User: The target is a Crp/Fnr family transcription regulator from Alphaproteobacteria: MAIDALVKPLMNVAIFQGLKPLQITEIARRAERVVYRPGQAIIEEDVDGDAAVLIVSGDAVRISGPGCEGAPREIAQGALLGEMAMLIETQHSSTVIARGSVRALRITRADLHAQMEEDPAVADHFVGKITGRLTRLAQELRTVDATLGGGQENLADATVH
The starting nanobody is: QVQLVESGGGLVQAGGSLRLSCGASGTISGIFKRGWYRQASGKQRELVASIWSNGNIHYADSVKGRFTISRDNAKNTVYLQMNSLKPEDTAVYYCKALRYNPDTSARYWGQGTQVTVSS

The two are predicted to dock like this:
């Protein structure tokens, strides 16, 4: 798959929206193309993560983790799994496996950090996205929380997907 | 529907060894992954090792080279061989199973077995 064919799937990922096309192209250039076979883990719950994984094509399913109680959840094409693991040291909160052949991009924390060092606007972008997410959560908590006697900001939910 | 029973815990001196066992019974078809977790006092439960139905194995970095997960499918039992034990390995060790079918995704936990490593 040529790099230009990967730019559009990446541009559609919410956390990347707002990056310039050349910045997206550089993420795609640094990323590792992988193919998962049936039964292989794409991410595993409670394992230290070092990368986010973009599902380009194929049948993947979440089989454990938040929102998966009782039934597996199909993974949409274009989903970015484990997005916080490309930004910070963290553990994956869910398990996703390939049911068929799955084409994916691995965006490692090391490669993304190297790009941020070379292009500080990319670092500013991700800081802005995370800060905006936290601000929106705080506003929602204040709006809903009148009945709870005071607001609490919940900073932990940014990685649940 | 799936019952997990751990055994083999106990008190051991640093440098020693223990072998944990986890027997599974009940509706065991569809068990896709089995694993060992541990929880030290005052800490969160952490994954120690897992073994997948296809034979793939994962170890936490803190136990690589010292611990070995294995299975006996005829007995529906998973083992954790723990060698070169350290006081930091002291914890309650839990067996976990993930059962997966197209309609079902369920986790099962054992009740735990205490491992204490004295200095």
């Amino acid at each position: 798959m040529a790099i230009d064919a990967l730019v559009k799937p990446l541009m559609n990922v919410a956390i990347f929206q707002g990056l310039k096309p050349l910045q997206i192209t550089e993420i795609a250039r640094r990323a590792e193309r992988v193919v998962y076979r049936p039964g292989q883990a794409i991410i595993e719950e409670d394992v230290d993560g070092d990368a986010a994984v973009l599902i380009v094509s194929g049948d993947a399913v979440r089989i454990s983790g938040p929102g998966c109680e009782g039934a597996p959840r199909e993974i949409a094409q274009g989903a970015l799994l484990g997005e916080m693991a490309m930004l910070i040291e963290t553990q994956h909160s869910s398990t996703v496996i390939a049911r068929g052949s799955v084409r994916a991009l691995r965006i490692t924390r090391a490669d993304l950090h190297a790009q941020m060092e070379e292009d500080p606007a990319v670092a500013d972008h991700f800081v802005g996205k995370i800060t905006g997410r936290l601000t929106r959560l705080a506003q929602e908590l204040r709006t809903v929380d009148a009945t709870l006697g005071g607001g609490q900001e919940n900073l932990a939910d940014a990685t649940v997907h | 529907q799936v019952q997990l029973v751990e055994s083999g815990g106990g008190l051991v001196q640093a440098g020693g060894s223990l072998r944990l066992s986890c027997g599974a019974s009940g509706t065991i078809s569809g068990i896709f992954k089995r694993g060992w977790y541990r929880q030290a006092s005052g800490k969160q439960r952490e994954l120690v090792a897992s073994i997948w139905s296809n034979g793939n194995i994962h170890y936490a970095d803190s136990v690589k080279g010292r611990f070995t997960i294995s299975r006996d499918n005829a007995k529906n039992t998973v083992y954790l061989q723990m060698n070169s034990l350290k006081p930091e390995d002291t914890a309650v060790y839990y067996c976990k199973a993930l059962r997966y079918n197209p309609d079902t995704s369920a986790r099962y936990w054992g009740q735990g077995t205490q491992v204490t490593v004295s200095s």
How does it sit?

Advisor: Numbering each chain sequentially, binder Lys33, Lys96 and Arg107 form salt bridges with the target's acidic loop at Glu44 and Glu45. Binder Phe32, Trp52, Leu98 and Tyr100 cover a hydrophobic patch around target Ile63 and Ile97. These structures, and every verdict on whether binding rises, falls or holds, are computed rather than measured.

User: Binder Tyr100 rests on target Ile63 and Pro72, while Thr104 grazes Gly70 and Pro72. How does p.Tyr100Ala with p.Thr104Ala look for binding?

Advisor: Very poor; predicted binding deteriorates sharply, and no reliable pose emerges. Losing the aromatic ring probably matters more, though neither replacement is isolated.

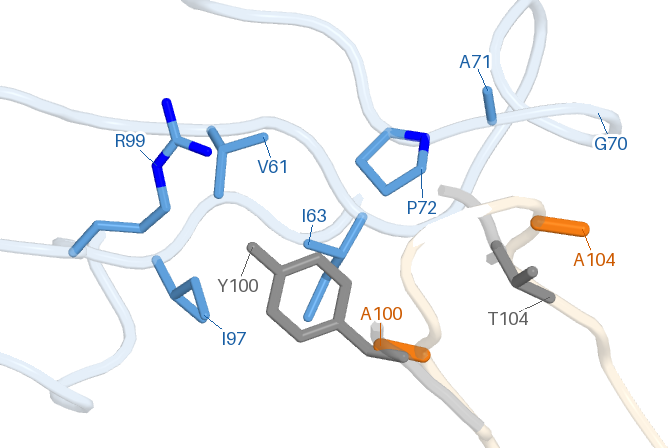
p.Tyr100Ala and p.Thr104Ala near target Ile63 and Pro72, with old side chains gray, new ones orange and target residues blue. Dashes in these pictures mark polar contacts in a single prediction; some don't hold up in repeat predictions, and the text doesn't count them.

User: Binder Leu98 contacts target Ile63 and Ser64. Ser105 hydrogen-bonds to the target backbone at Ile63 and Gly70. Does the p.Leu98Val, p.Ser105Pro mutant lose affinity?

Advisor: Yes, predicted affinity plummets, leaving no dependable pose. Proline lacks serine's hydroxyl and backbone NH, and valine has less reach than leucine; either could be responsible.

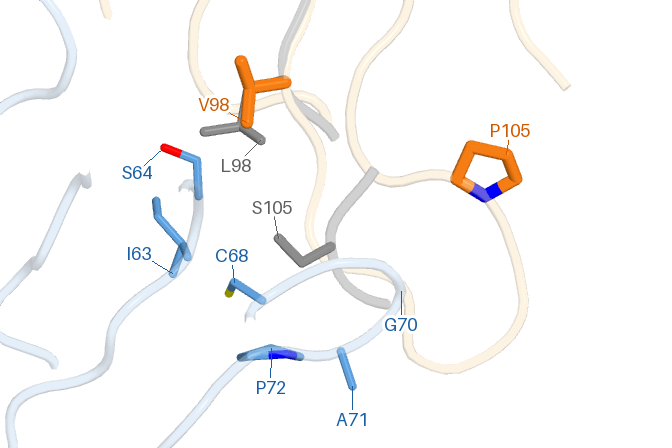
p.Leu98Val and p.Ser105Pro, overlaid on the incumbent's pose, near target Ile63, Ser64 and Gly70.

User: Binder Ser50 and Trp52 hydrogen-bond to target Glu44, and Trp52 also lies against Ala41 and Ile97. What consequence do p.Ser50Tyr and p.Trp52Tyr have?

Advisor: Modelled binding becomes weaker. Tyr52 holds target Glu44 but loses Ala41 and Ile97, and Tyr50 gives up serine's hydrogen bond. Both losses may contribute.

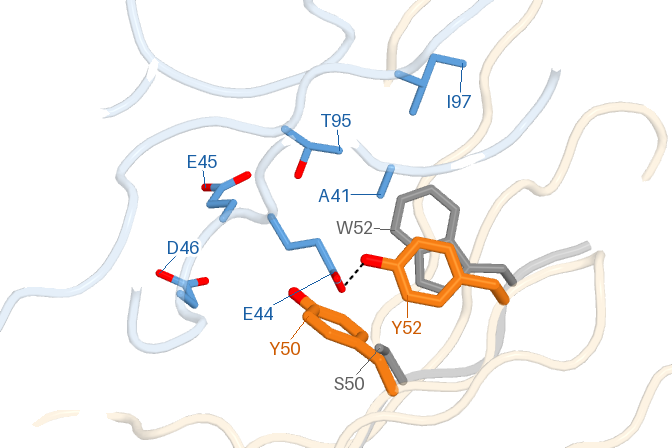
p.Ser50Tyr and p.Trp52Tyr near target Ala41, Glu44 and Ile97.

User: Besides its hydrogen bonds, binder Ser105 nestles against target Ala71 and Pro72. With p.Ser105Asn alone, does the binder hold on any differently?

Advisor: Yes, it is predicted to lose hold badly, with no trustworthy pose. Asparagine is also polar, so the site may need serine's compact shape.

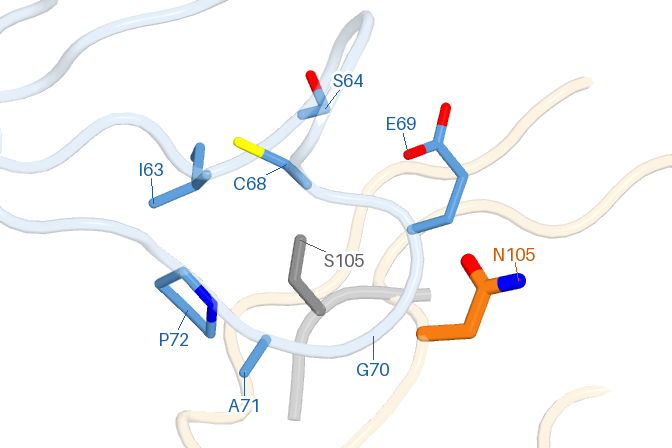
p.Ser105Asn near target Ile63, Gly70 and Ala71.

User: Binder Asn101 only brushes target Pro72. How does p.Asn101Val look alongside p.Ser105Phe, at that backbone-binding serine?

Advisor: Very poor; computed binding drops steeply, and the pose is uncertain. A bulky ring with no hydroxyl at 105 is the likelier cause.

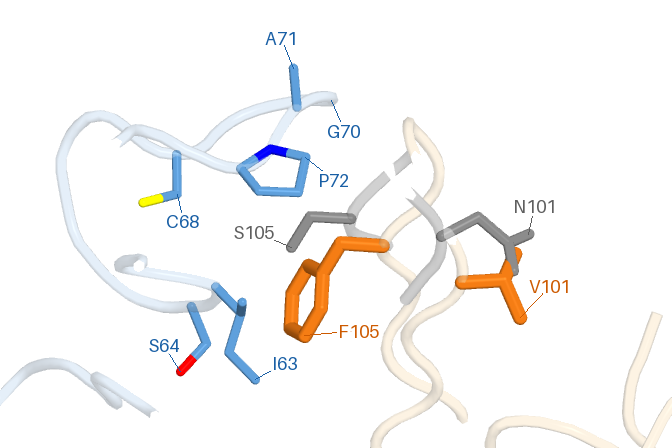
p.Asn101Val and p.Ser105Phe near target Ile63, Gly70 and Pro72.

User: Binder Lys33 pairs with target Glu44, and Pro102 skims Pro72. Does the p.Lys33Arg, p.Pro102Glu mutant lose affinity?

Advisor: No, it gains predicted affinity and becomes the incumbent. Arg33 keeps the salt bridge, packs against target Glu44 and hydrogen-bonds to Glu45's backbone. Glu102 remains peripheral, while binder Arg107 gains a hydrogen bond to target Ser64. The added bonds may help, but neither replacement can take sole credit.

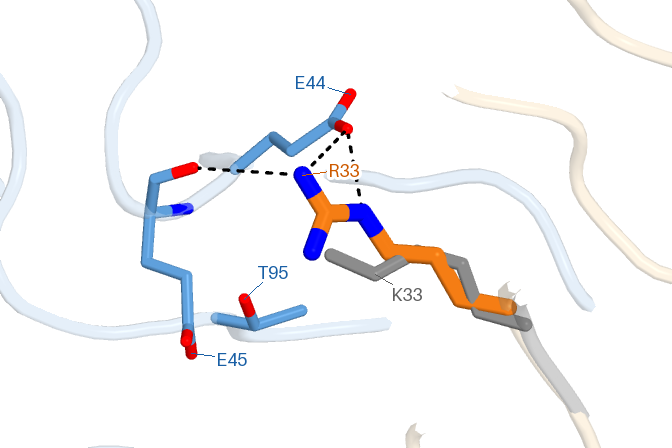
p.Lys33Arg near target Glu44 and Glu45.

User: Binder Arg107 now engages target Glu45 and Ser64. What consequence does p.Arg107Asn have?

Advisor: Predicted binding becomes stronger, making this the incumbent. Asn107 drops the salt bridge but keeps the bond to target Ser64, and binder Ser105 now packs against target Ile63. Perhaps the shorter side chain lets the loop settle, while binder Lys96 still pairs with target Glu45.

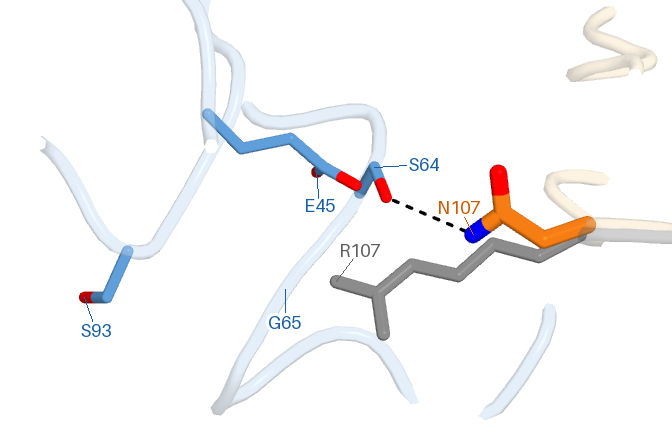
p.Arg107Asn near target Glu45 and Ser64.

User: Binder Thr104 lightly touches target Gly70, Ala71 and Pro72. If we swap in p.Thr104Tyr, does the hold change?

Advisor: Not really; it is modelled much as before, so the incumbent stays. The ring makes the same glancing contacts, suggesting an exposed position.

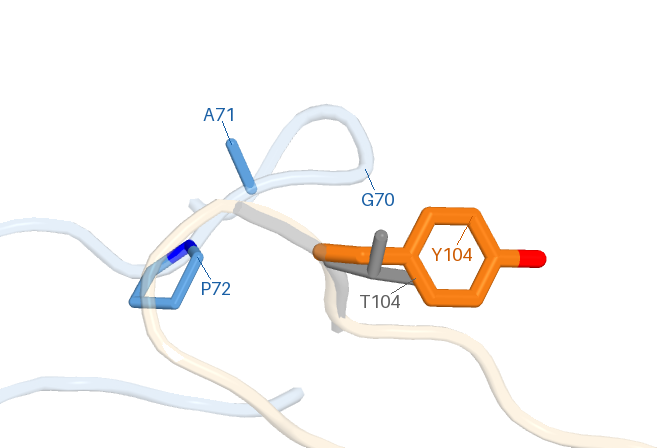
p.Thr104Tyr near target Gly70, Ala71 and Pro72.

User: Binder His58 leans on target Val47, and Ser105 still bonds to the target backbone. How does p.His58Tyr with p.Ser105Asn look?

Advisor: Poor; predicted binding deteriorates. Tyr58 keeps target Val47. Asn105 adds backbone hydrogen bonds, including to target Cys68 and Ala71, but leaves Pro72, and binder Asn107 loses target Ser64. Extra bonds may not repay a disturbed fit, though Tyr58's share is unknown.

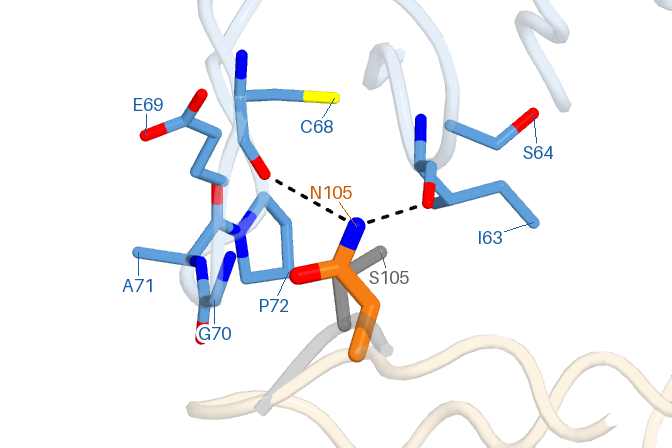
p.Ser105Asn near target Ile63, Cys68 and Ala71.

User: Binder Leu98 covers target Ile63 and Ser64; Tyr100 now spans Ile63, Pro72 and Ile97. Does the p.Leu98Trp, p.Tyr100Trp mutant lose affinity?

Advisor: No, predicted affinity is roughly preserved, and the incumbent stays. Trp98 trades its packing for a hydrogen bond to target Glu45. Trp100 keeps tyrosine's contacts and reaches target Arg99, which also pairs with binder Glu102. Binder Phe32, Ser50 and Ser105 each shed contact, so gains and losses seem to cancel.

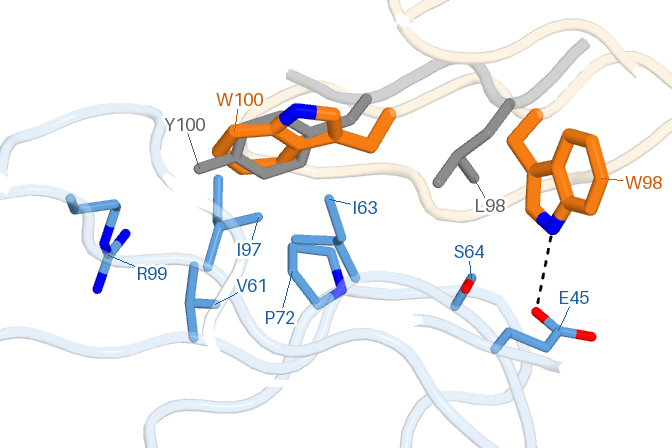
p.Leu98Trp and p.Tyr100Trp near target Glu45, Ile63 and Arg99.

User: Binder Leu98 and Ser105 both touch target Ile63. What consequence do p.Leu98Met and p.Ser105Gln have?

Advisor: Computed binding becomes far weaker, without a credible pose. Methionine resembles leucine, so suspicion falls on glutamine overfilling serine's place.

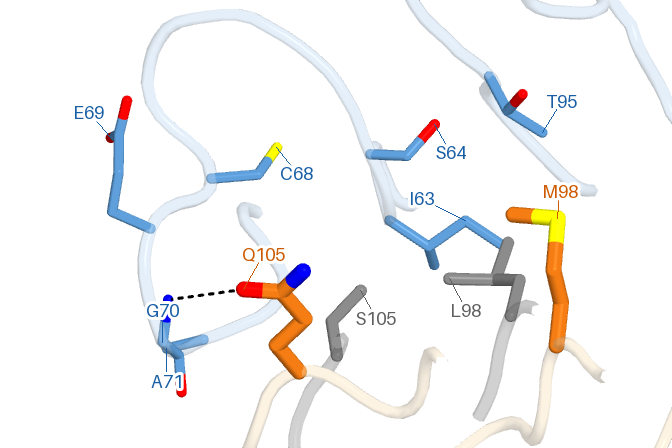
p.Leu98Met and p.Ser105Gln near target Ile63, Ser64 and Gly70.

User: Binder Asn107 hydrogen-bonds to target Ser64. If we swap in p.Asn107Leu, does the binder hold on differently?

Advisor: Yes, its predicted hold is much weaker. Leucine only grazes target Glu45 and Ser64. It is about asparagine's size but its side chain cannot hydrogen-bond, so polarity appears essential here.

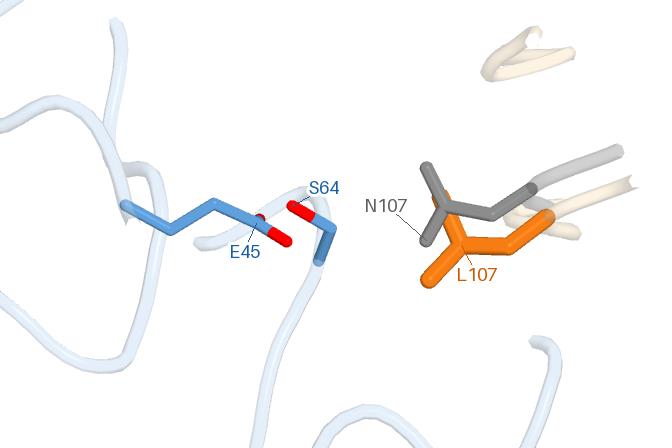
p.Asn107Leu near target Glu45 and Ser64.

User: Binder Asn101 sits at the fringe of target Pro72. How does p.Asn101Thr look?

Advisor: Unremarkable, with predicted binding essentially unchanged and the incumbent retained. Threonine is equally peripheral, so it probably has little to alter.

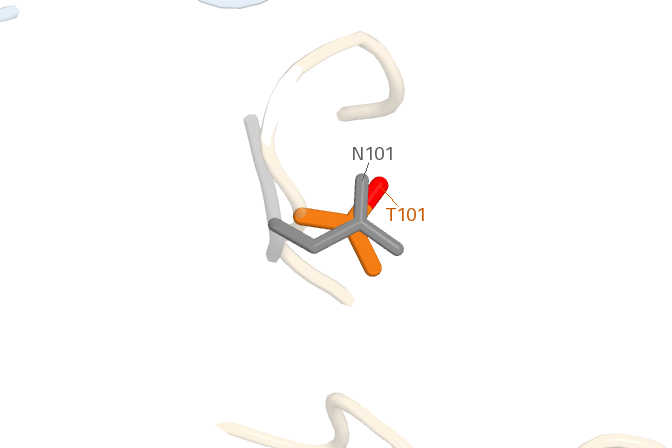
p.Asn101Thr, with no target residue close enough to draw.

User: Binder Tyr100 lies across target Ile63, Pro72 and Ile97. Does the p.Tyr100Arg mutant lose affinity?

Advisor: Yes, modelled affinity falls. Arginine hydrogen-bonds to the target backbone at Ile63, Cys68 and Gly70 but abandons Ile97. Binder Phe32 and Leu98 also lose their packing. Despite new contacts elsewhere, the patch seems better served by a ring.

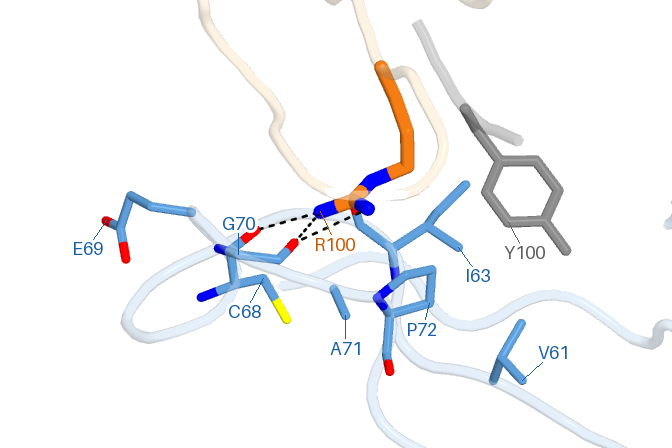
p.Tyr100Arg near target Ile63, Cys68 and Gly70.

User: Binder Arg33 grips target Glu44 and Glu45's backbone, and Tyr100 covers the hydrophobic patch. What consequence do p.Arg33Asn and p.Tyr100Leu have?

Advisor: Predicted binding becomes far weaker. Asn33 scarcely reaches target Glu44, binder Lys96 loses its bridge to Glu45, and Leu100 misses target Ile97. Lost charge pairing and reduced coverage could both matter.

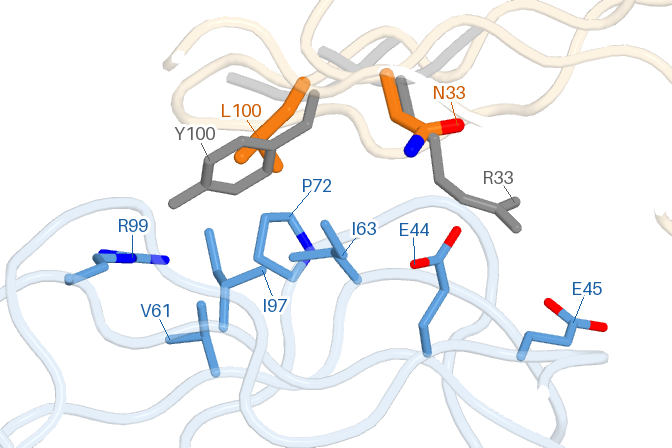
p.Arg33Asn and p.Tyr100Leu near target Glu44, Ile63 and Ile97.

User: Binder Arg33 has that salt bridge to target Glu44, plus packing and a backbone bond. With p.Arg33Lys, does the hold change?

Advisor: Not really; the prediction is about the same, and the incumbent stays. Lysine keeps only the salt bridge, suggesting that charge is what counts. Arginine's extra contacts therefore may not explain the earlier gain with p.Pro102Glu.

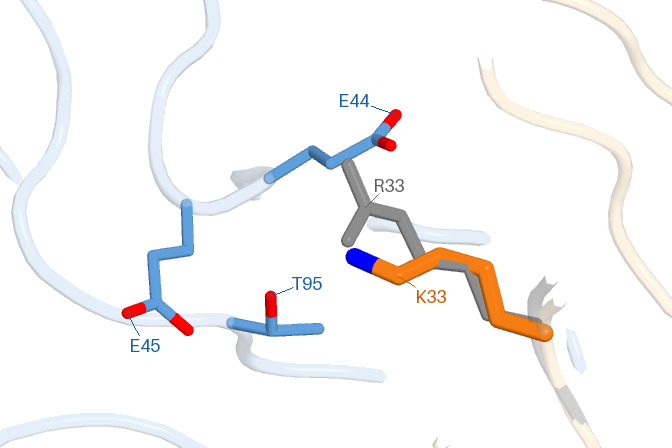
p.Arg33Lys near target Glu44 and Glu45.

User: Which design comes out best?

Advisor: The one carrying p.Lys33Arg, p.Pro102Glu and p.Arg107Asn, with a confidently modelled interface and far better predicted binding than the start: QVQLVESGGGLVQAGGSLRLSCGASGTISGIFRRGWYRQASGKQRELVASIWSNGNIHYADSVKGRFTISRDNAKNTVYLQMNSLKPEDTAVYYCKALRYNEDTSANYWGQGTQVTVSS

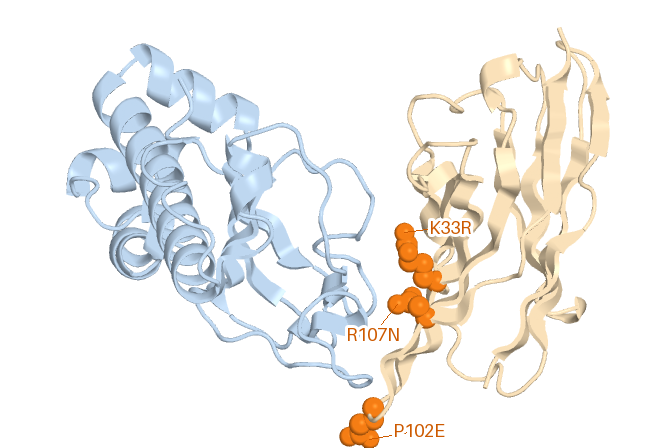
The final complex, target pale blue and binder pale orange, with changed side chains as orange spheres.

User: What does this target want from a binder?

Advisor: The predictions favor positive charge facing target Glu44 and Glu45, from binder Arg or Lys at 33 and Lys96, with Ser50 and Trp52 bonding to Glu44. Over target Ile63, Pro72 and Ile97, they favor a large aromatic at binder 100, supported by Phe32 and Leu98. They also favor compact Ser105 against the target backbone and polar Asn107 beside target Ser64.

Binder positions 101 and 104 appear more tolerant. The predictions argue against replacing Ser105, putting leucine at 107, or trading the ring at 100 for extra hydrogen bonds.